A nanobody against a chagasin-domain protein from Amycolatopsis

Our target is a proteinase inhibitor I42 chagasin domain-containing protein from Amycolatopsis, possibly just one domain of it. The site spans several strands and their neighbouring loops.

Target sequence: MRVITLEADGAAADVAPGERLELRLPENAGTGYQWVLDGPEPPLRVVEETLHPVADRAGGTGEHRFVLHADAPGETTLVARHARPWAPESELRRFRLTVRVR

Starting nanobody: AVQLQASGGGFVQPGGSLRLSCAASGFSLSNIDMGWFRQAPGKEREFVSAIHWSIDYTYYADSVKGRFTISRDNSKNTVYLQMNSLRAEDTATYYCAAIRLFRSASSPPNDYWGQGTQVTVSS

Computed backbone of the complex, before any changes:
């Protein structure tokens, strides 16, 4: 499984078919701001989505995690928006990653 | 097929209470942010309340904080809106929505809306 963080914004990643990616983005769910994934297009699909508080660090920010599976060879752009899901105009930031499955 | 059915609206006096229900079919609520919106005649649809998909965080428009409570029962695949201390300005058609769905390979649904239920607050 390949771990991707906010530092990869604007970059590209190479993965093999059948490989998984885990996108880890910082988030404080108490504010209502969440990372919302624009529906990844094939060959990627979301297989898991979880919120992980950083309970091991006092005062830390939680983490929104998406696990994606690469089904077949191809290329797509993975986009996530940091916004309140009910108010898309509230968007604070975007994350963008080109994913190449080969 | 995905369906949302909102119910529980009615006529109520100012200061009264109503409980709205939104039953979901064709998908599980356990991975979906659910919300309530309302629209009065001649006005734009406005956000009322939302509940987080993973944890018990709840969110409210300022105009309803302290009066309305959103909840969910995943075993019944249903979301509720308890509305207390109702005012004339709460009169609207209330809609529930699935705010976030897992996307299909061929289409990215942003929102999915149920049919509305009318709430009328009048003396």
């Amino acid at each position: 499984m390949r771990v991707i963080t906010l530092e990869a914004d604007g970059a590209a990643a190479d993965v093999a078919p059948g490989e998984r990616l885990e996108l880890r983005l910082p988030e404080n769910a108490g504010t209502g701001y969440q990372w919302v994934l624009d529906g990844p297009e094939p060959p990627l699909r979301v297989v898991e989505e979880t919120l992980h508080p950083v309970a091991d660090r006092a005062g830390g920010t939680g983490e929104h995690r998406f696990v994606l599976h690469a089904d077949a060879p191809g290329e797509t752009t993975l986009v996530a928006r940091h916004a309140r899901p009910w108010a898309p105009e509230s968007e604070l930031r975007r994350f963008r990653l080109t994913v190449r499955v080969r | 097929a995905v369906q949302l059915q909102a119910s529980g609206g009615g006529f109520v006096q100012p200061g009264g209470s109503l409980r709205l229900s939104c039953a979901a079919s064709g998908f599980s609520l356990s991975n979906i942010d659910m919300g309530w919106f309302r629209q009065a005649p001649g006005k734009e649809r406005e956000f009322v309340s939302a509940i987080h998909w993973s944890i018990d965080y709840t969110y409210y428009a300022d105009s309803v904080k302290g009066r309305f409570t959103i909840s969910r029962d995943n075993s019944k695949n249903t979301v509720y809106l308890q509305m207390n201390s109702l005012r004339a300005e709460d009169t609207a058609t209330y809609y529930c929505a699935a705010i976030r769905l897992f996307r299909s390979a061929s289409s990215p649904p942003n929102d999915y809306w149920g049919q509305g239920t009318q709430v009328t607050v009048s003396s």

The structures, and the outcomes scored from their interfaces, are computed rather than measured. Numbering is sequential along each chain, not by an antibody scheme.

At the start, target Trp86 is surrounded by the binder's framework residues Phe37 and Phe47, its CDR2 residues Ala50 and Tyr59, and its CDR3 residue Ile99. All three CDR loops also reach the target's strands. We compare each mutant with the parent sequence, the best design so far. Swaps are always in the binder, and target residues are marked as such.

1. We begin with serine in place of Tyr59 and glutamate in place of Ala105. Tyr59 hydrogen-bonds to the backbone of target Ala29 and rests against target Gly32 and Trp86; Ala105, in CDR3, has no regular partner. The pair is predicted to diminish binding and is dropped. The mutant cannot be placed reliably, so blaming the lost ring is only an inference.

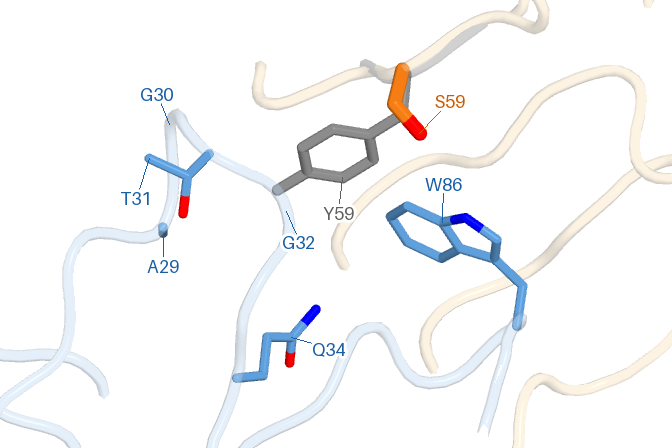
Serine (orange) in place of Tyr59 (gray), overlaid on the parent's pose, with target residues including Ala29, Gly32 and Trp86 in blue. Only one of the repeated predictions is pictured each time, with dashes for its possible hydrogen bonds; a bond that most other predictions lack is treated as absent in the text.

2. Next come phenylalanine in place of Trp53 and tryptophan in place of the unengaged Ala105. Trp53, in CDR2, hydrogen-bonds to target Gln34 and contacts target Glu49, Thr50 and His64. This mutant is inferior by the score. Its pose is uncertain, though phenylalanine's inability to donate that hydrogen bond may contribute.

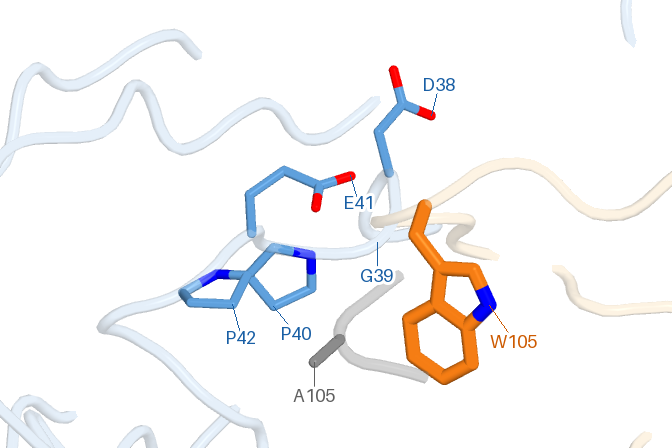
Tryptophan in place of Ala105, overlaid on the parent's pose, beside target Asp38 through Pro42.

3. Now take leucine in place of Asp33, in CDR1, and isoleucine in place of Phe102, in CDR3. Asp33 hydrogen-bonds to target Gln34, and Phe102 leans on target Val46. The swaps are predicted to boost binding, and both enter the parent sequence. Leu33 lies against target Pro85 and Trp86, while Ile102 reaches target Val46, Glu49 and Phe66. Binder Arg103 gains contact with target Val36 and a backbone hydrogen bond to target Gly39. A better nonpolar fit is plausible at both swapped positions, but we cannot divide the credit.

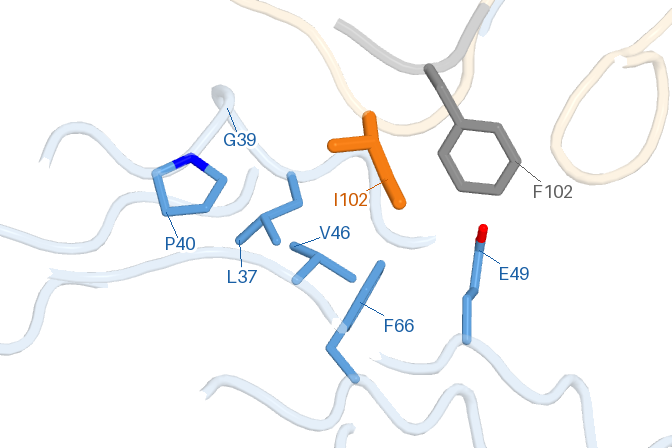
Isoleucine in place of Phe102 near target Val46, Glu49 and Phe66, with the old binder overlaid on the new pose.

4. Consider lysine in place of Asn31, in CDR1, and tyrosine in place of Arg100, in CDR3. Asn31 hydrogen-bonds to target Glu49, and Arg100 grazes target Val36. The combination is predicted to be neutral, so the parent stays. Lys31 finds no lasting partner, and Tyr100 is as peripheral as the arginine. The asparagine's hydrogen bond seems dispensable here.

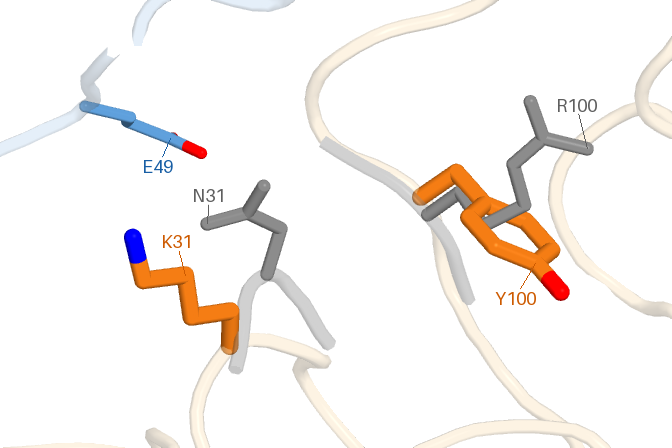
Lysine in place of Asn31 and tyrosine in place of Arg100, with target Glu49.

5. Here we have leucine in place of Tyr59 and isoleucine in place of Arg100. The tyrosine engages target Ala29, Gly32 and Trp86, while the arginine skims target Val36. The mutant is predicted to be deleterious. Leu59 keeps none of those contacts, Ile100 remains marginal, and binder Leu33 loses target Pro85. Hydrophobicity alone is probably insufficient at position 59.

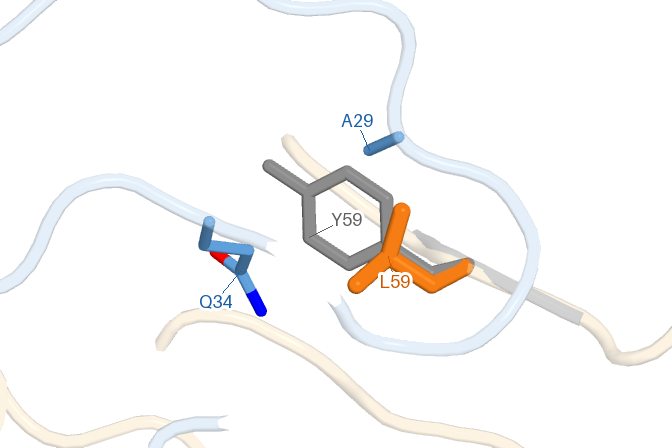
Leucine in place of Tyr59 near target Ala29 and Gln34, with the old binder overlaid on the new pose.

6. This mutant has tryptophan in place of Tyr59, beside target Ala29, Gly32 and Trp86, and leucine in place of Ala105, which now brushes target Glu41. It is level by the score and is not kept. Trp59 preserves the tyrosine's hydrogen bond and packing and adds target Gln34, while Leu105 meets target Asp38 and Glu41. Another aromatic donor can apparently serve at 59, though the extra contacts bring no evident gain.

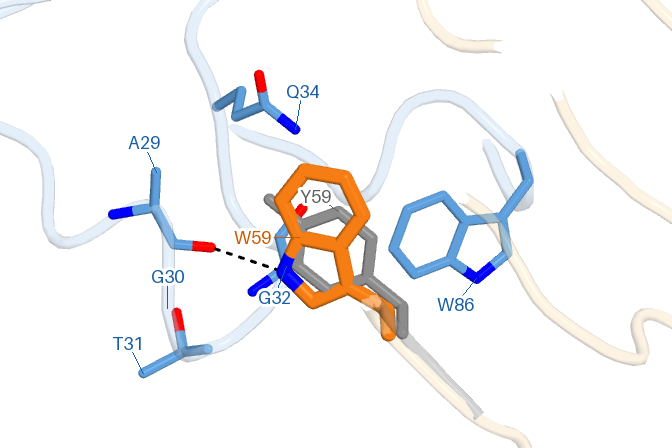
Tryptophan in place of Tyr59, among target Ala29, Gly32, Gln34 and Trp86.

7. We turn to alanine in place of Leu33 and arginine in place of Ile102. Leu33 covers target Pro85 and Trp86; Ile102 touches target Val46, Glu49 and Phe66. The pair is predicted to diminish binding sharply. No dependable pose emerges, but shrinking one nonpolar side chain and charging another could disturb both patches.

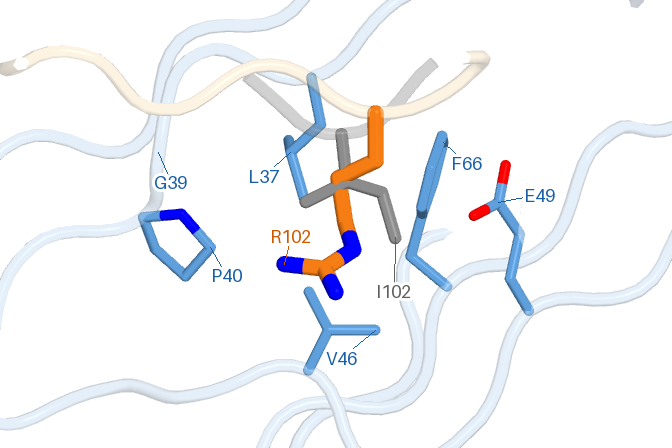
Arginine in place of Ile102, with target Leu37, Val46, Glu49 and Phe66.

8. Next is phenylalanine in place of Ile99, with arginine in place of Ile102. Ile99 sits against target Pro85 and Trp86, and Ile102 against the patch around target Val46. The mutant is inferior by the score. Phe99 keeps the same partners, and Arg102 forms a salt bridge with target Glu49 but leaves target Phe66. Binder Tyr59 also shifts its hydrogen bond from target Ala29 to target Gln34. The bridge may not repay the cost of bringing charge onto a largely nonpolar patch.

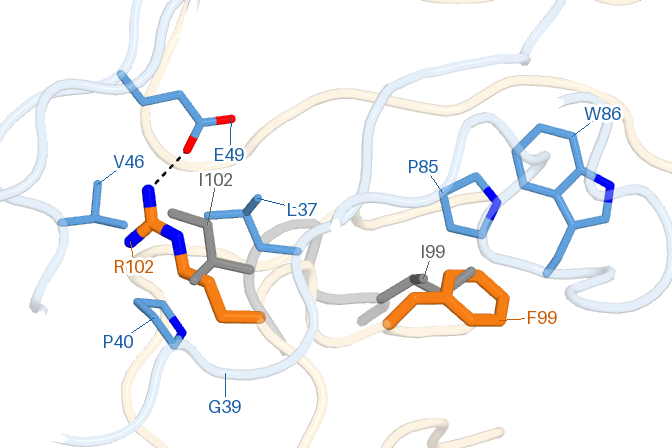
Arginine in place of Ile102 and phenylalanine in place of Ile99, with target Val46, Glu49, Pro85 and Trp86.

9. Suppose we have valine in place of Tyr59 and alanine in place of Ile102. The tyrosine spans target Ala29, Gly32 and Trp86, and the isoleucine target Val46, Glu49 and Phe66. This is predicted to be strongly deleterious. The binder's placement is unresolved; presumably the smaller side chains leave too little surface for packing.

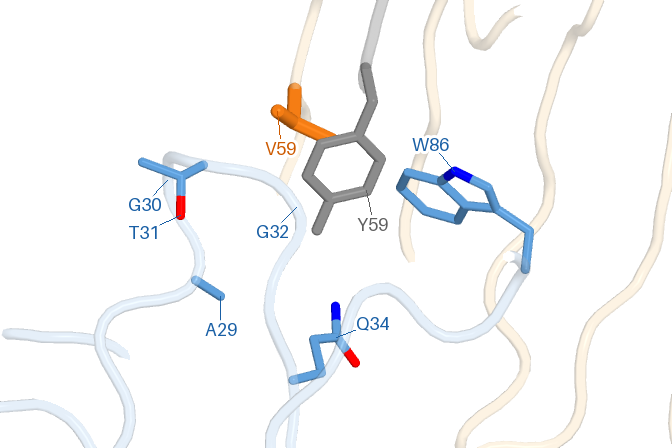
Valine in place of Tyr59, with target Ala29, Gly32 and Trp86.

10. Now we see threonine in place of Asn31 and arginine in place of Ile102. Both old residues touch target Glu49, and Ile102 also meets target Val46 and Phe66. The swaps are predicted to diminish binding. Thr31 contacts that glutamate without a hydrogen bond, while Arg102 bridges to it and loses target Phe66. Since position 31 tolerates change in mutant 4, arginine is the likelier cause.

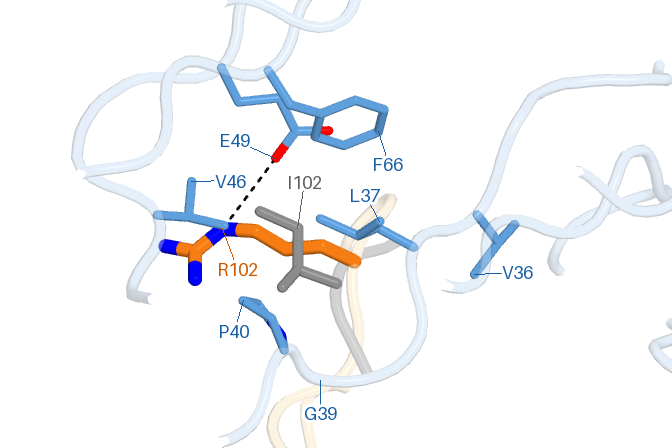
Arginine in place of Ile102, near target Val36, Val46, Glu49 and Phe66.

11. Take tyrosine in place of His52, in CDR2, together with arginine in place of Ile102. His52 only brushes target Gln34 and Leu51, while Ile102 occupies the target's Val46 patch. By the score, this mutant is far inferior. Without a trustworthy pose, contacts cannot explain the size of the drop, although tyrosine's bulk might add to arginine's cost.

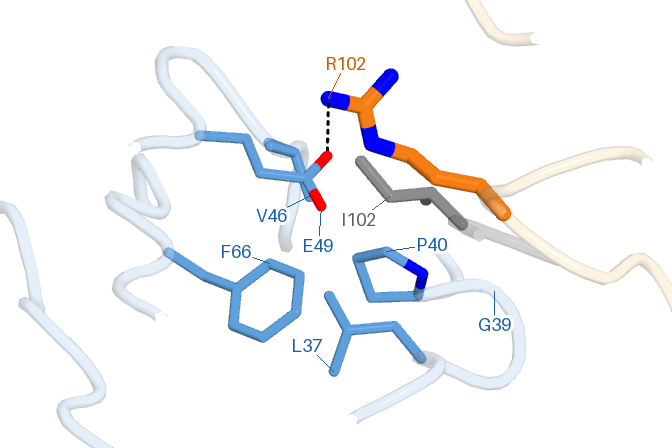
Arginine in place of Ile102, beside target Pro40, Val46, Glu49 and Phe66.

12. Both swaps here lie in CDR2: leucine in place of Tyr57 and tryptophan in place of Tyr59. Tyr57 contacts target Ala29, Gly30 and Pro53, and Tyr59 target Ala29, Gly32 and Trp86. Together they are predicted to diminish binding greatly. The complex cannot be modelled with confidence. Because mutant 6 tolerates Trp59, suspicion falls on Leu57 or on the combination.

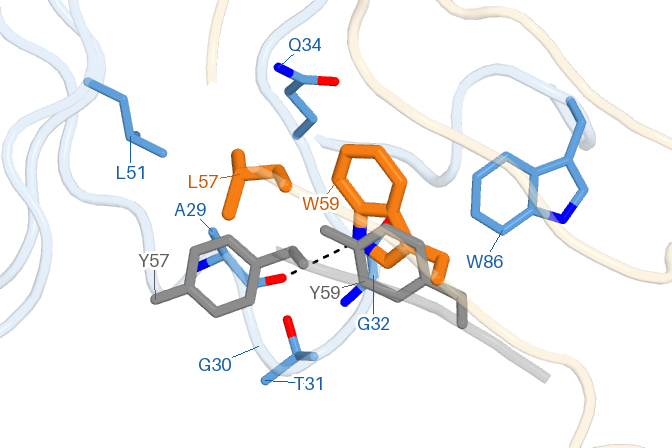
Tryptophan in place of Tyr59 and leucine in place of Tyr57, with target Ala29, Gly30, Leu51 and Trp86.

13. We move to arginine in place of His52 and phenylalanine in place of Ile99. His52 lies at the fringe of target Gln34 and Leu51, and Ile99 touches target Pro85 and Trp86. The pair is predicted to be beneficial, and this becomes the parent sequence. Arg52 hydrogen-bonds to target Gln34 and forms a salt bridge with target Glu49, while Phe99 retains the isoleucine's partners. Arginine's reach and charge probably suit those polar groups, and phenylalanine may complement the proline and tryptophan rings, but neither swap is tested alone.

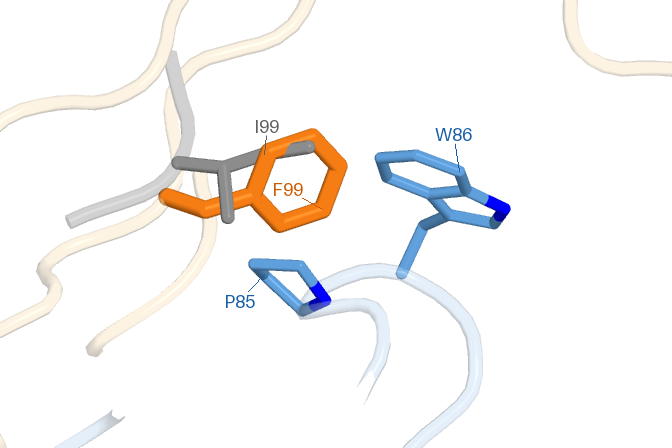
Phenylalanine in place of Ile99, with target Pro85 and Trp86.

14. Next come threonine in place of Tyr57 and threonine in place of Ser104. Tyr57 now hydrogen-bonds to the backbone of target Gly32 and touches target Gln34; Ser104, in CDR3, has no consistent contact. The mutant is predicted to be neutral and is set aside. Thr57 meets target Leu51, and Thr104 target Gly39 and Glu41. The ring at 57 seems replaceable here, perhaps because new contacts offset its loss.

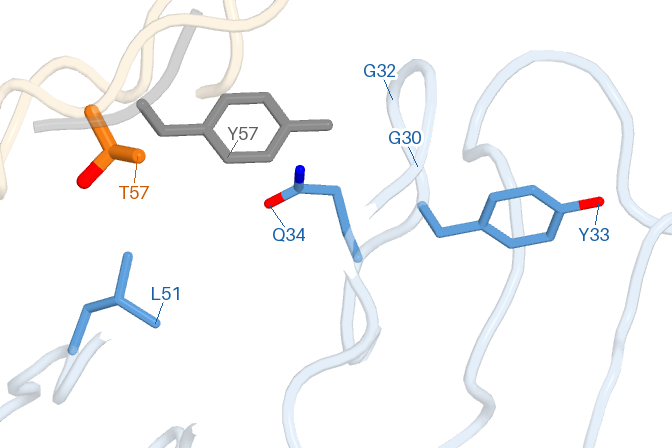
Threonine in place of Tyr57, near target Gly32, Gln34 and Leu51.

15. Consider aspartate in place of both Leu33 and Phe99, which share target Pro85 and Trp86. The change is predicted to be severely deleterious. There is no reliable pose to inspect, but burying carboxylates against those rings would probably cost them their water with little in return.

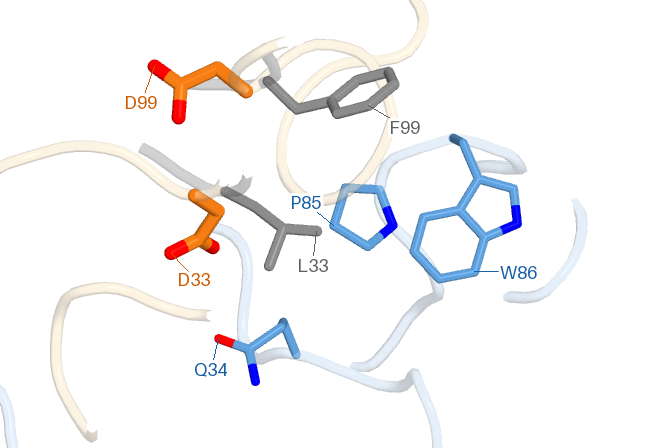
Aspartate in place of Leu33 and Phe99, overlaid on the parent's pose, with target Gln34, Pro85 and Trp86.

16. Here are asparagine in place of Ser54, in CDR2, and threonine in place of Ser104. Neither serine holds a steady contact. The mutant is comparable by the score, and the parent stays. Asn54 remains unengaged, Thr104 touches target Gly39 and Glu41, and the backbone of binder Ala105 hydrogen-bonds to that glutamate. Contacts along this edge appear to add little.

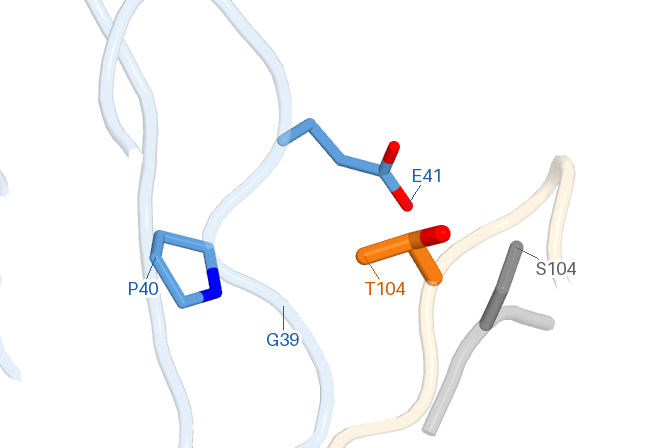
Threonine in place of Ser104, beside target Gly39, Pro40 and Glu41.

17. On the present parent, we revisit alanine in place of Leu33 and arginine in place of Ile102. Leu33 meets target Pro85 and Trp86, and Ile102 target Val46. The mutant is far inferior by the score. Ala33 loses both rings and merely grazes target Gln34, while Arg102 keeps target Val46 and bridges to target Glu49. Lost packing at 33 probably compounds an unsuitable charge at 102.

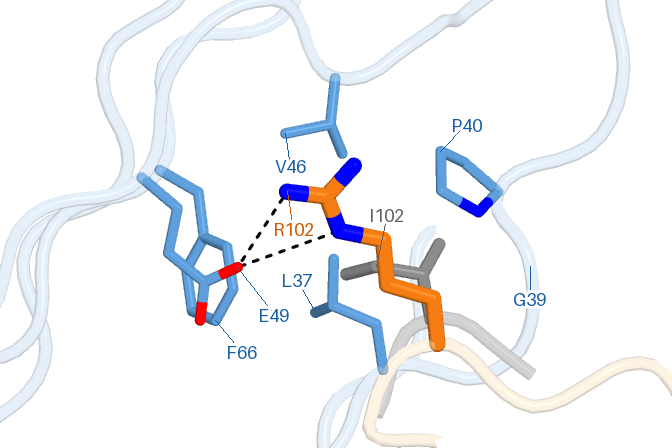
Arginine in place of Ile102, among target Leu37, Val46, Glu49 and Phe66.

18. Now take aspartate in place of Leu33 and phenylalanine in place of Tyr59. Leu33 rests on target Pro85 and Trp86; Tyr59 lines target Gly30 through Gly32 and Trp86 and hydrogen-bonds to target Arg84. The swaps are predicted to diminish binding substantially. Asp33 trades its packing for a hydrogen bond to target Gln34, Phe59 keeps most packing but lacks the hydrogen bond, and binder Arg52 loses its bridge to target Glu49. Any of these losses could contribute.

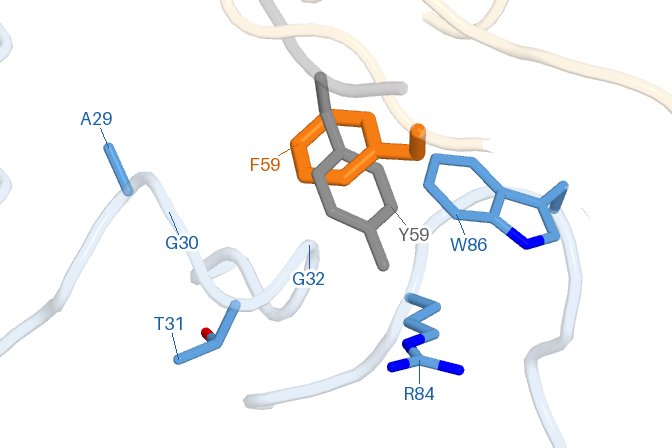
Phenylalanine in place of Tyr59, with target Gly30, Gly32, Arg84 and Trp86.

The best design overall is mutant 13, carrying Leu33, Arg52, Phe99 and Ile102. It is far superior to the start by the score, and its interface is predicted with moderate confidence.

Final sequence: AVQLQASGGGFVQPGGSLRLSCAASGFSLSNILMGWFRQAPGKEREFVSAIRWSIDYTYYADSVKGRFTISRDNSKNTVYLQMNSLRAEDTATYYCAAFRLIRSASSPPNDYWGQGTQVTVSS

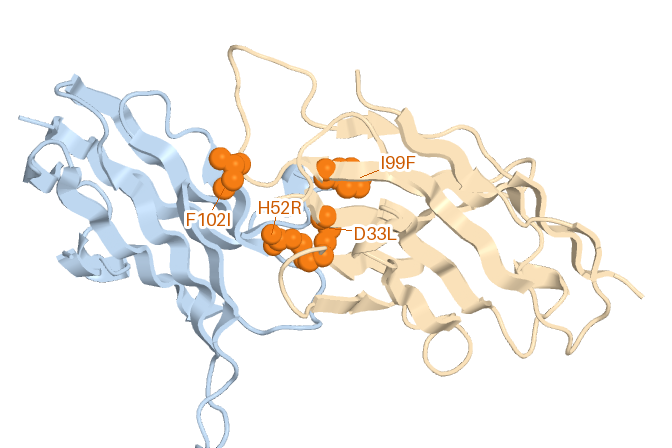
The final complex, with the target pale blue, the binder pale orange and the side chains that differ from the start as orange spheres.

So what does this target want from a binder? Every mutant carries paired swaps, so preferences at single positions remain inferences. Around target Pro85 and Trp86, the predictions favor substantial nonpolar side chains: leucine at binder position 33 and phenylalanine, or perhaps isoleucine, at 99, supported by framework Phe37 and Phe47. At 59 they favor an aromatic hydrogen-bond donor, and at 102 isoleucine against target Val46. Arginine at 52 appears to suit target Gln34 and Glu49, while the backbone of binder Leu101 and Arg103 pairs with the target's at Leu37 and Gly39.

The predictions disfavor mutants with alanine or aspartate at 33, aspartate at 99, small or aliphatic residues at 59, and alanine or arginine at 102, even when that arginine makes a salt bridge. They also suggest keeping binder Trp53, and they give little reward for extra contacts from positions 104 and 105.